# Substitutions in a nanobody designed against the LytTR domain of LytR

The target was the HTH LytTR-type domain of the sensory transduction protein LytR from Staphylococcus haemolyticus. The site comprised a β-strand, the loop leading into it and the neighbouring surface, including the C-terminal end of the domain. Nothing was measured experimentally, and all structures and outcomes described here came from a structure prediction model.

Target sequence: LPIEMNERIYVIRKDDITAVSVNNGITTINTTHRTYQTNEPLNYYEKKLSNNTFIKIHRATIINKTHIDSVEHWFNYTYQVTMTSGDKFQVSRSFMKAFKHEIGL

Starting nanobody (VHH) sequence: QWQLVESGGGLVQAGGSLRLSCTASGRTFSLINMGWYRQTAGNEREWVAFITAGGGTRYADSVKGRFTISRDNAKNTVYLQMNSLKPEDTAVYYCARGVIFDGGLVSYGYWGQGTPVTVSS

Modelled complex:
Amino acid sequence: LPIEMNERIYVIRKDDITAVSVNNGITTINTTHRTYQTNEPLNYYEKKLSNNTFIKIHRATIINKTHIDSVEHWFNYTYQVTMTSGDKFQVSRSFMKAFKHEIGL
Amino acid sequence: QWQLVESGGGLVQAGGSLRLSCTASGRTFSLINMGWYRQTAGNEREWVAFITAGGGTRYADSVKGRFTISRDNAKNTVYLQMNSLKPEDTAVYYCARGVIFDGGLVSYGYWGQGTPVTVSS
């Protein structure tokens, strides 16, 4: 996956990507090594990463299910997911059923 | 995606020892939680032990003190050292990667053929 940041192009293995999330128009790509920030929207990465390895857990977040370390109960009958990198993400209520199915919970 | 190959099973007398191995394919082995399960005929698979990416270990009460789980990240391998074996340890043993949930390991992914262990009295 090529990623452009600060006028440099980084080529990142999809297997090293743990999560992609958007906040205030800025897309963050978490990997096993470092984070990257891009201006591409989440749906751009949804298409580039469209396989059974990446799942959407929030309108603004997709994660790599092979990098999930742990899942905890969270507020409002949701889950918080901790990735192998230590990064944490919330599964929103509308994505809970699909997330449970994908993980086998 | 991920392939897991178990080996090291066999026939052993009660009180004996075996060492099981599970070799994984994948670039991120050092980042994943691994566990061992076993299954007897007509029963569901039961969890035996797990080891976290950070090296923390947990064991089922039935094997605690007799079995030791370990990992060698350079070889993409998880081991189960089984000592003081009993006839009730007879089962097909499977390894799996998993997610920690409610203090246990929830396995997702392929279990291969497993490695059979028979403990004779």

Residues are numbered sequentially along each chain, not by an antibody scheme. In the starting model, CDR3 residues Val99, Ile100 and Phe101 lay along the target strand from Asp69 to His73, while Arg97 and Tyr108 hydrogen-bonded to the preceding target loop. CDR1 reached target Arg13, Asp16, His67, Asp69 and Thr84. All substitutions were in the nanobody, and each mutant was built on, and compared with, the running best.

## CDR1 and the CDR3 contact surface

The first mutant combined Thr28 to Ser, Leu31 to Phe and Asn33 to Leu in CDR1 with Phe101 to Leu in CDR3. Computed binding went down, and the starting design was retained. Thr28 and Leu31 had rested against target His67 and Thr84, respectively, and Asn33 had hydrogen-bonded to target Asp69. Phe101 had occupied a largely hydrophobic patch formed by target Val71, His73, Tyr79 and Leu105. The mutant could not be placed reliably, and the loss could not be assigned to one substitution.

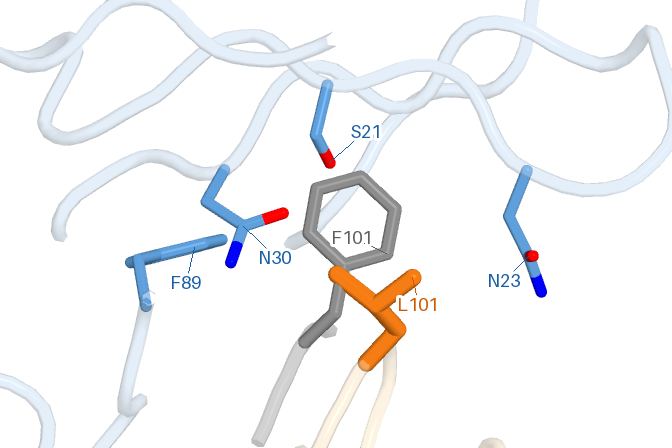
Phe101 to Leu, with the previous binder superimposed on the mutant's pose, showing the old side chain in gray, the new one in orange and target Ser21, Asn23, Asn30 and Phe89 in blue. Here and below, any dashes link polar atoms that lie close in one sampled model; the text goes by what most predictions agree on, which may be fewer bonds.

With Arg27 to Ser in CDR1 and Tyr108 to Leu in CDR3, computed binding went up, and this mutant became the running best. Arg27 had formed a salt bridge with target Asp16 but had also lain against the like-charged target Arg13, whereas Ser27 made no persistent contact. Leu108 only grazed target Lys65, whose backbone the tyrosine had hydrogen-bonded, and binder Thr28 loosened from target His67. Relief of charge repulsion may have outweighed these losses, although neither substitution was tested alone.

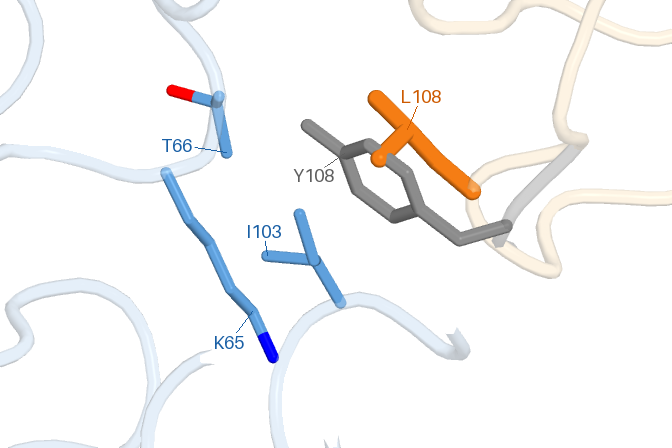
Tyr108 to Leu, shown with target Lys65, Thr66 and Ile103.

## The target strand and its neighbours

Two CDR3 substitutions, Ile100 to Arg and Asp102 to Asn, left computed binding essentially unchanged and were not carried forward. Arg100 preserved the main-chain hydrogen bonds to target Asp69 and Val71 and the contact with Ser70, and it added a salt bridge to Asp69. Asn102 hydrogen-bonded to target His73, as the aspartate had. Elsewhere, framework Trp2 came against target Thr66, while binder Phe101 drew away from target His73.

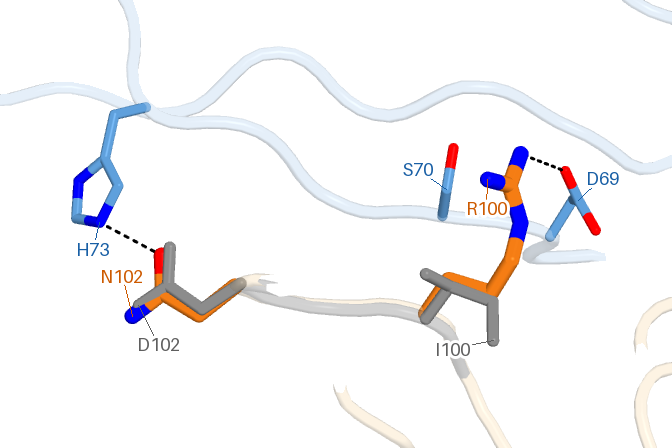
Ile100 to Arg and Asp102 to Asn, shown with target Asp69, Ser70 and His73.

When Ile100 to Arg was paired instead with Leu31 to Lys, computed binding rose, and both substitutions were kept. Arg100 again added a salt bridge to target Asp69 without disturbing the backbone pairing. Lys31 only brushed target Asp69 and Thr84, whereas the leucine had sat firmly against Thr84. Positive charge near the acidic Asp69 was a plausible source of the gain, and either residue could have contributed.

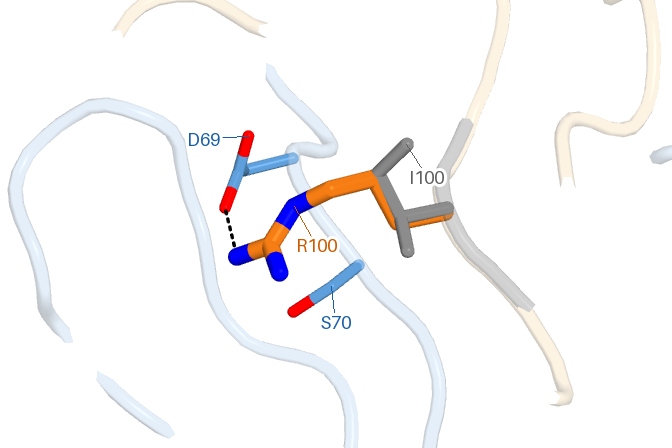
Ile100 to Arg, shown with target Asp69 and Ser70.

Asp102 to Asn on its own lowered computed binding and was set aside. The hydrogen bond to target His73 persisted and binder Trp2 gained contact with target Thr66, but binder Arg97 and Phe101 lost their packing against target Thr66 and His73, respectively. A similar cost may have masked a benefit from Arg100 when the two were combined earlier.

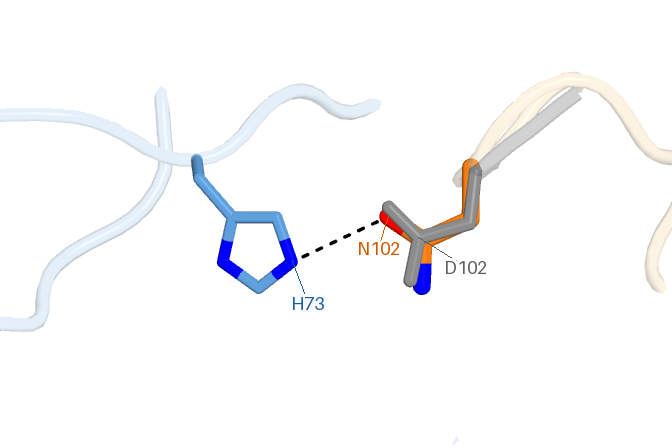
Asp102 to Asn, shown with target His73.

## The target loop and C-terminal patch

The next mutant carried Thr28 to Gly and Ile32 to Ala in CDR1, with Arg97 to Leu and Asp102 to Asn in CDR3. Computed binding went up sharply, and all four entered the running best. Leu97 stayed against target Thr66 but gave up the arginine's hydrogen bond to its backbone. Gly28 lost the threonine's marginal contact with target His67, position 32 had no stable contact before or after, and Asn102 now only skimmed target His73.

The new contacts arose elsewhere. Binder Gln1 formed a backbone hydrogen bond to target Asp15, and binder Trp2 and Ser27 settled against target Thr66 and Asp15, respectively. The smaller side chains may have let the nanobody seat differently, but no single substitution could be credited.

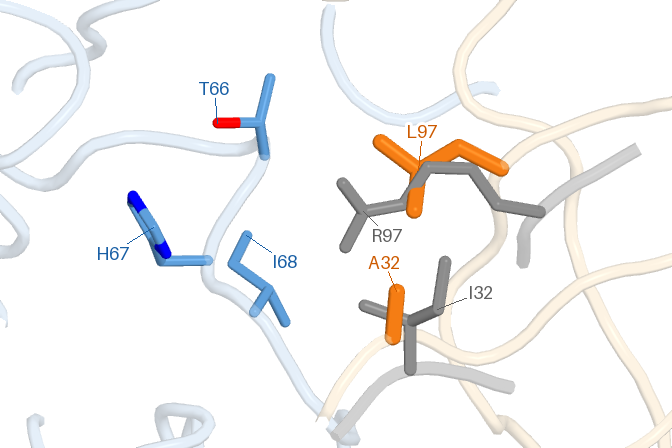
Arg97 to Leu and Ile32 to Ala, shown with target Thr66, His67 and Ile68.

Val106 to Glu with Leu108 to Asn, both in CDR3, sent computed binding steeply down, and the mutant was discarded. In the running best, both residues lay against target Ile103, and Val106 also met target Leu105. The mutant had no dependable binding mode. Charged and polar groups are costly to strip of water, which probably made them poor partners for this hydrophobic patch.

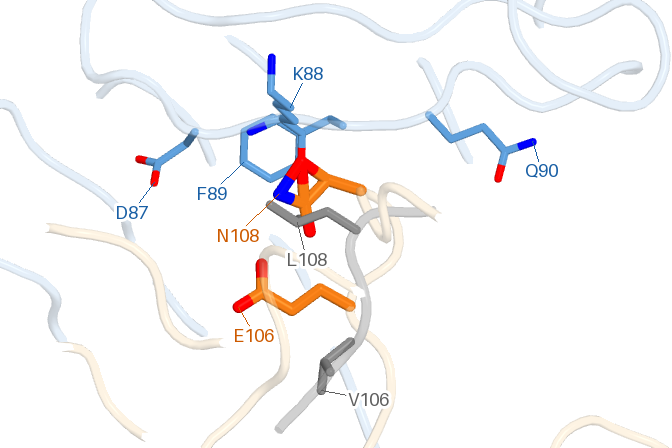
Leu108 to Asn and Val106 to Glu, with the previous binder superimposed on the mutant's pose and target Asp87, Lys88, Phe89 and Gln90 drawn.

At the intervening CDR3 position, Ser107 to Ala raised computed binding and was carried forward. Both residues made only glancing contact with target Ile103, so the contacts did not explain the gain.

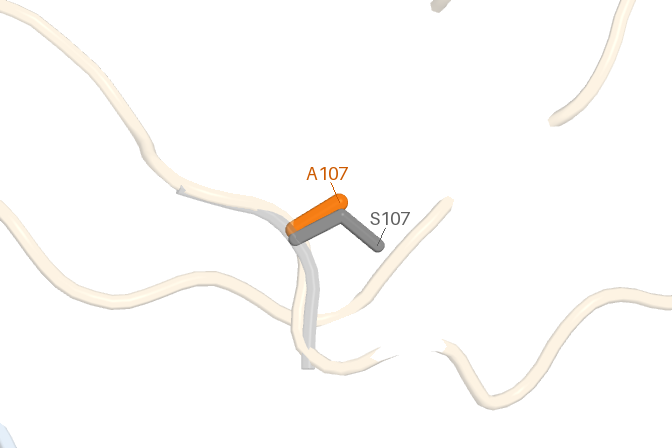
Ser107 to Ala, with no target residue near enough to be drawn.

## CDR1 and the base of CDR3

Asn33 to Leu, made alone in CDR1, brought a large fall in computed binding and was not kept. The asparagine had hydrogen-bonded to both the backbone and the side chain of target Asp69, and without it the model could not position the nanobody with confidence. Leucine is similar in size but has no polar side-chain atoms, which suggested that the amide's hydrogen bonds mattered more than its bulk.

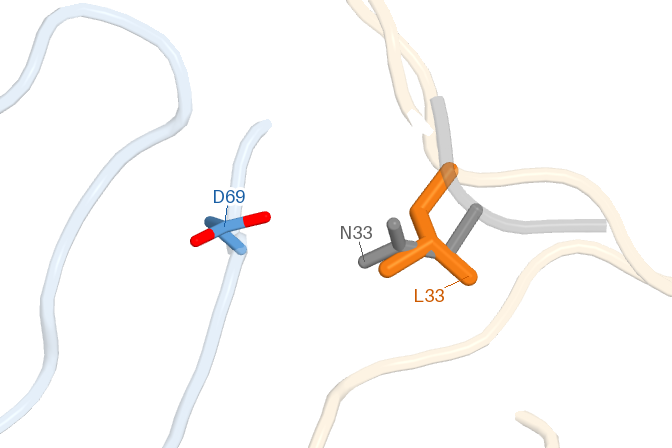
Asn33 to Leu, shown with target Asp69.

After Lys31 to Thr in CDR1 and Gly98 to Val in CDR3, computed binding dropped far below that of the running best, which was retained. Position 31 exchanged its contact with target Thr84 for packing and a hydrogen bond with target His67. Val98, like the glycine, scarcely reached target Ile68. Binder Gln1 moved from target Asp15 to Asn51 and Asn52, and binder Ser27 lost the hydrogen bonds it had by then formed with target Asp15 and Asp16. The new contacts thus seemed to reflect a less favorable seating of the nanobody.

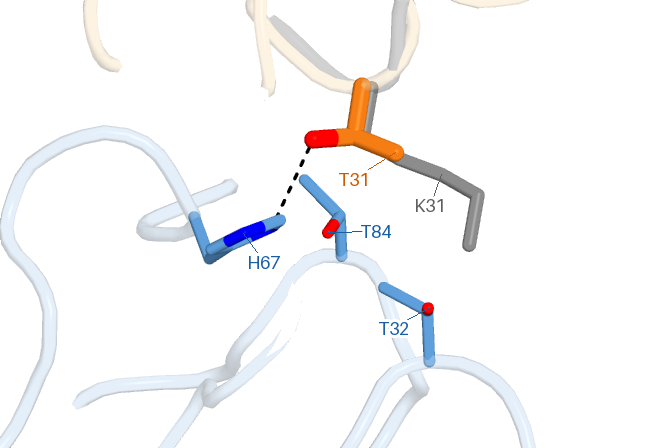
Lys31 to Thr, with the previous binder superimposed on the mutant's pose and target Thr32, His67 and Thr84 drawn.

Changing Leu97 to Tyr at the base of CDR3 greatly reduced computed binding, so the leucine stayed. It had rested on target Thr66, whereas the tyrosine found no lasting partner. Binder Ser27 came away from target Asp15, and binder Gln1 rearranged its contacts there and hydrogen-bonded to target Thr66. The large, rigid ring probably fitted poorly beside the target loop.

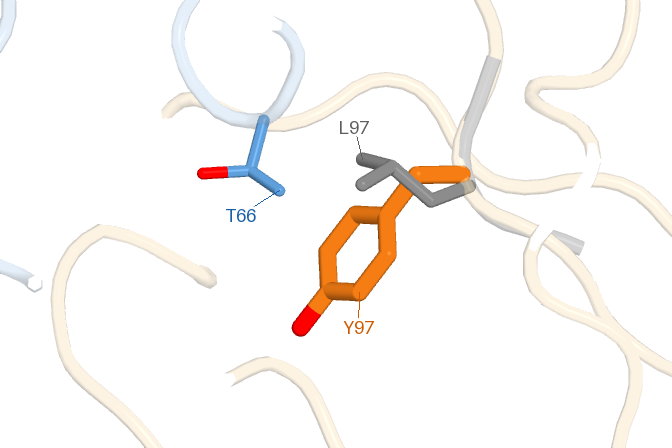
Leu97 to Tyr, shown with target Thr66.

One mutant joined Asn33 to Arg in CDR1 with Leu97 to Gln, Val99 to Arg and Tyr110 to Asp in CDR3. Computed binding went down markedly, and none was adopted. Besides removing the amide that bonded to target Asp69, the set replaced Leu97 on target Thr66, Val99 on target Ile68, Ser70 and Val71, and Tyr110 on target Lys65 and Thr66. No reliable complex emerged. Polar or charged groups probably suited these packing positions poorly, though losing Asn33 might have been sufficient.

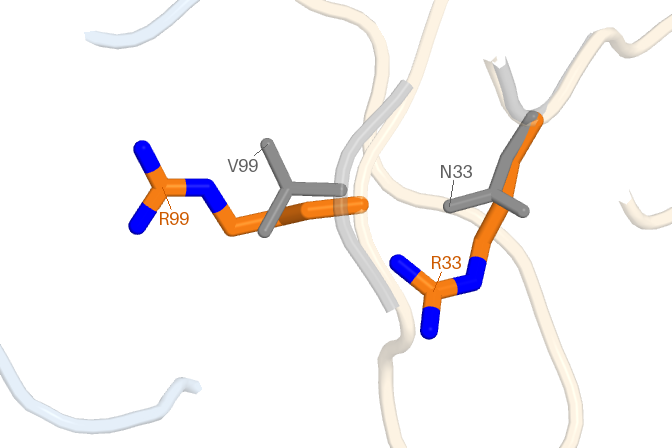
Val99 to Arg and Asn33 to Arg, with the previous binder superimposed on the mutant's pose and no target residue near enough to be drawn.

For Asn33 to Ile with Phe101 to Leu, computed binding fell heavily, leaving the running best in place. The mutant's position on the target was uncertain. Isoleucine could not reproduce the side-chain hydrogen bonds to target Asp69, and leucine offered less surface than phenylalanine to target Val71, His73, Tyr79 and Leu105. Because Asn33 changed too, the separate cost of Leu101 remained unknown.

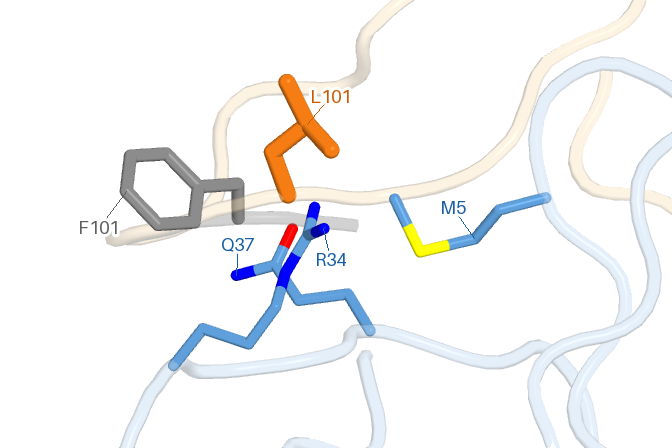
Phe101 to Leu, with the previous binder superimposed on the mutant's pose and target Met5, Arg34 and Gln37 drawn.

Lys31 to Ala with Leu97 to His held computed binding about level, and the running best was not replaced. Ala31 still met target Thr84. His97 kept the contact with target Thr66 and added a hydrogen bond to its backbone, while binder Leu108 and Tyr110 lost their packing against target Ile103 and Lys65, respectively. Gains and losses may have balanced, with the smaller histidine ring apparently easier to accommodate than tyrosine.

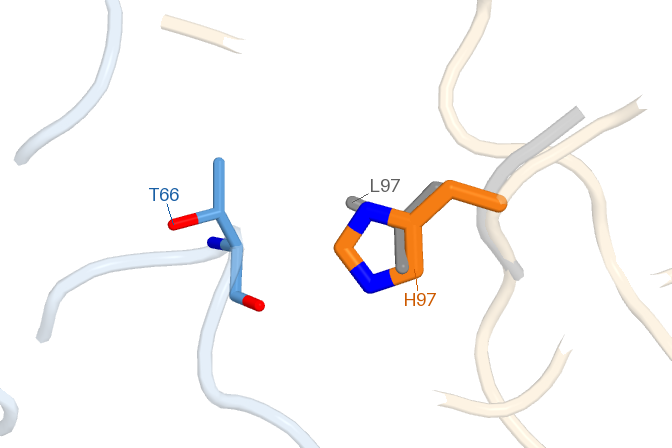
Leu97 to His, shown with target Thr66.

Combining Asn33 to Arg with Arg100 to Lys drove computed binding far down, and neither was retained. Both original residues had engaged target Asp69, and Arg100 had also contacted target Ser70 and Val71. The model gave no trustworthy arrangement for the mutant. Lysine preserves the positive charge and could in principle keep the backbone pairing, so the loss of Asn33 was the likelier cause.

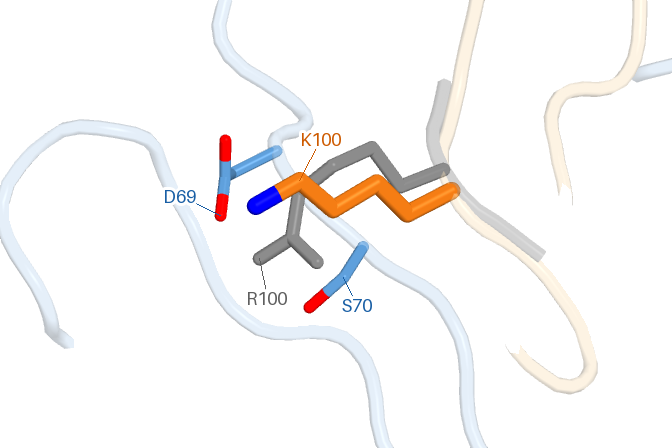
Arg100 to Lys, shown with target Asp69 and Ser70.

## The CDR3 flank beside target Ile103

With Gly98 to Trp and Leu108 to Trp in CDR3, computed binding declined steeply, and the pair was dropped. Gly98 had lain just within reach of target Ile68, and Leu108 against target Ile103. The mutant could not be docked convincingly, perhaps because one or both indole rings were too large for the space.

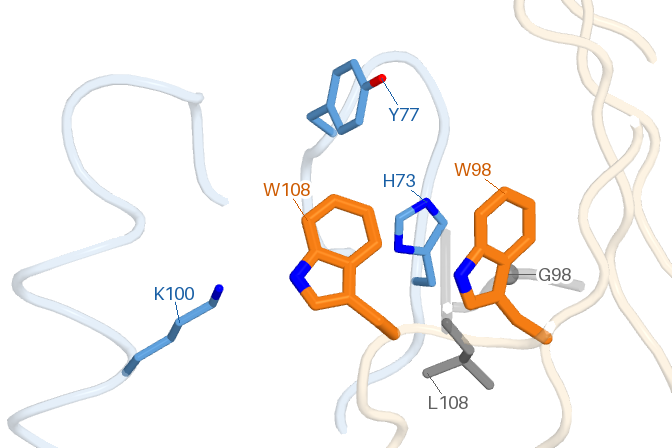
Leu108 to Trp and Gly98 to Trp, with the previous binder superimposed on the mutant's pose and target His73, Tyr77 and Lys100 drawn.

Lys31 to Phe together with Leu108 to Tyr produced a large decrease in computed binding and was not carried forward. The original side chains had met target Thr84 and Ile103, respectively, and the mutant's pose was too uncertain for new contacts to be assigned. Aromatic bulk may have hindered seating, although the starting design had accommodated Tyr108.

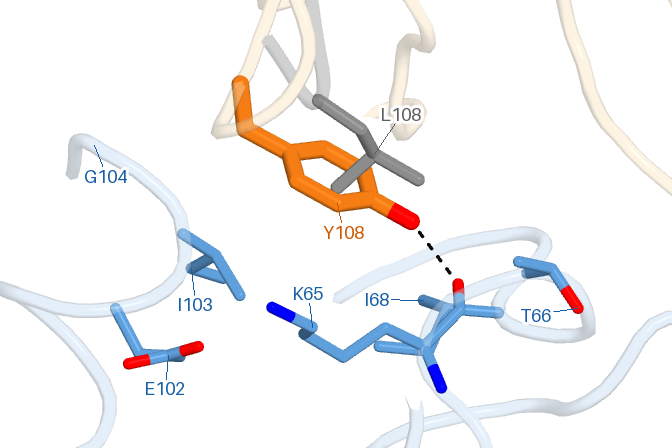
Leu108 to Tyr, shown with target Lys65, Thr66, Ile68, Glu102, Ile103 and Gly104.

When Leu97 to Gln accompanied Leu108 to Tyr, computed binding went down by a wide margin, and the running best stood. The leucines had provided nonpolar contact with target Thr66 and Ile103, respectively, and no well-defined complex was predicted without them. Tyr108 was shared with the preceding mutant and may no longer have suited the interface, but it was not isolated in either.

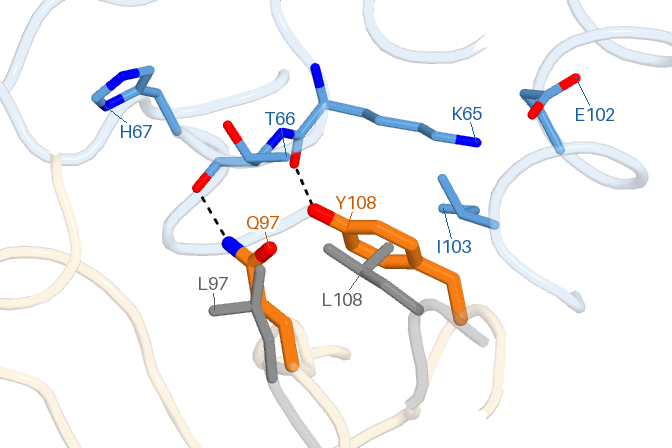
Leu108 to Tyr and Leu97 to Gln, shown with target Lys65, Thr66, His67, Glu102 and Ile103.

## The interface as a whole

The overall best was the mutant that introduced Ser107 to Ala. It also carried Arg27 to Ser, Thr28 to Gly, Leu31 to Lys, Ile32 to Ala, Arg97 to Leu, Ile100 to Arg, Asp102 to Asn and Tyr108 to Leu. Its computed binding was far above that of the starting design, and its interface was predicted with confidence.

Final nanobody sequence: QWQLVESGGGLVQAGGSLRLSCTASGSGFSKANMGWYRQTAGNEREWVAFITAGGGTRYADSVKGRFTISRDNAKNTVYLQMNSLKPEDTAVYYCALGVRFNGGLVALGYWGQGTPVTVSS

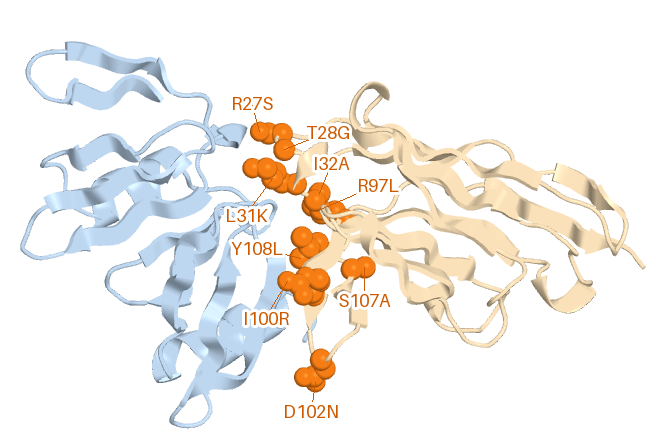
The whole final complex, with the target in pale blue, the binder in pale orange and the side chains that differ from the start as orange spheres.

The predictions favored a binder anchored on the target strand around Asp69. Binder Asn33 supplied a hydrogen-bonding amide there, and Arg100 combined backbone pairing with a complementary charge. Hydrophobic side chains surrounded this polar centre: Val99 and Phe101 along the strand, Val106 and Leu108 on the patch around target Ile103, and Trp2, Leu97 and Tyr110 at target Thr66. Most of these preferences rested on modelled contacts and combined substitutions. At the rim, the predictions favored a small polar residue at binder position 27, near target Asp15 and Asp16, and alanine over serine at 107, while position 31 accepted lysine or alanine.

The predictions argued most directly against leucine at binder position 33 and tyrosine at 97, and every mutant lacking Asn33 lost computed binding. With less certainty, they also disfavored enlarging Gly98, placing polar or charged residues at 106 and 108, and introducing large aromatic rings at 31 or 108.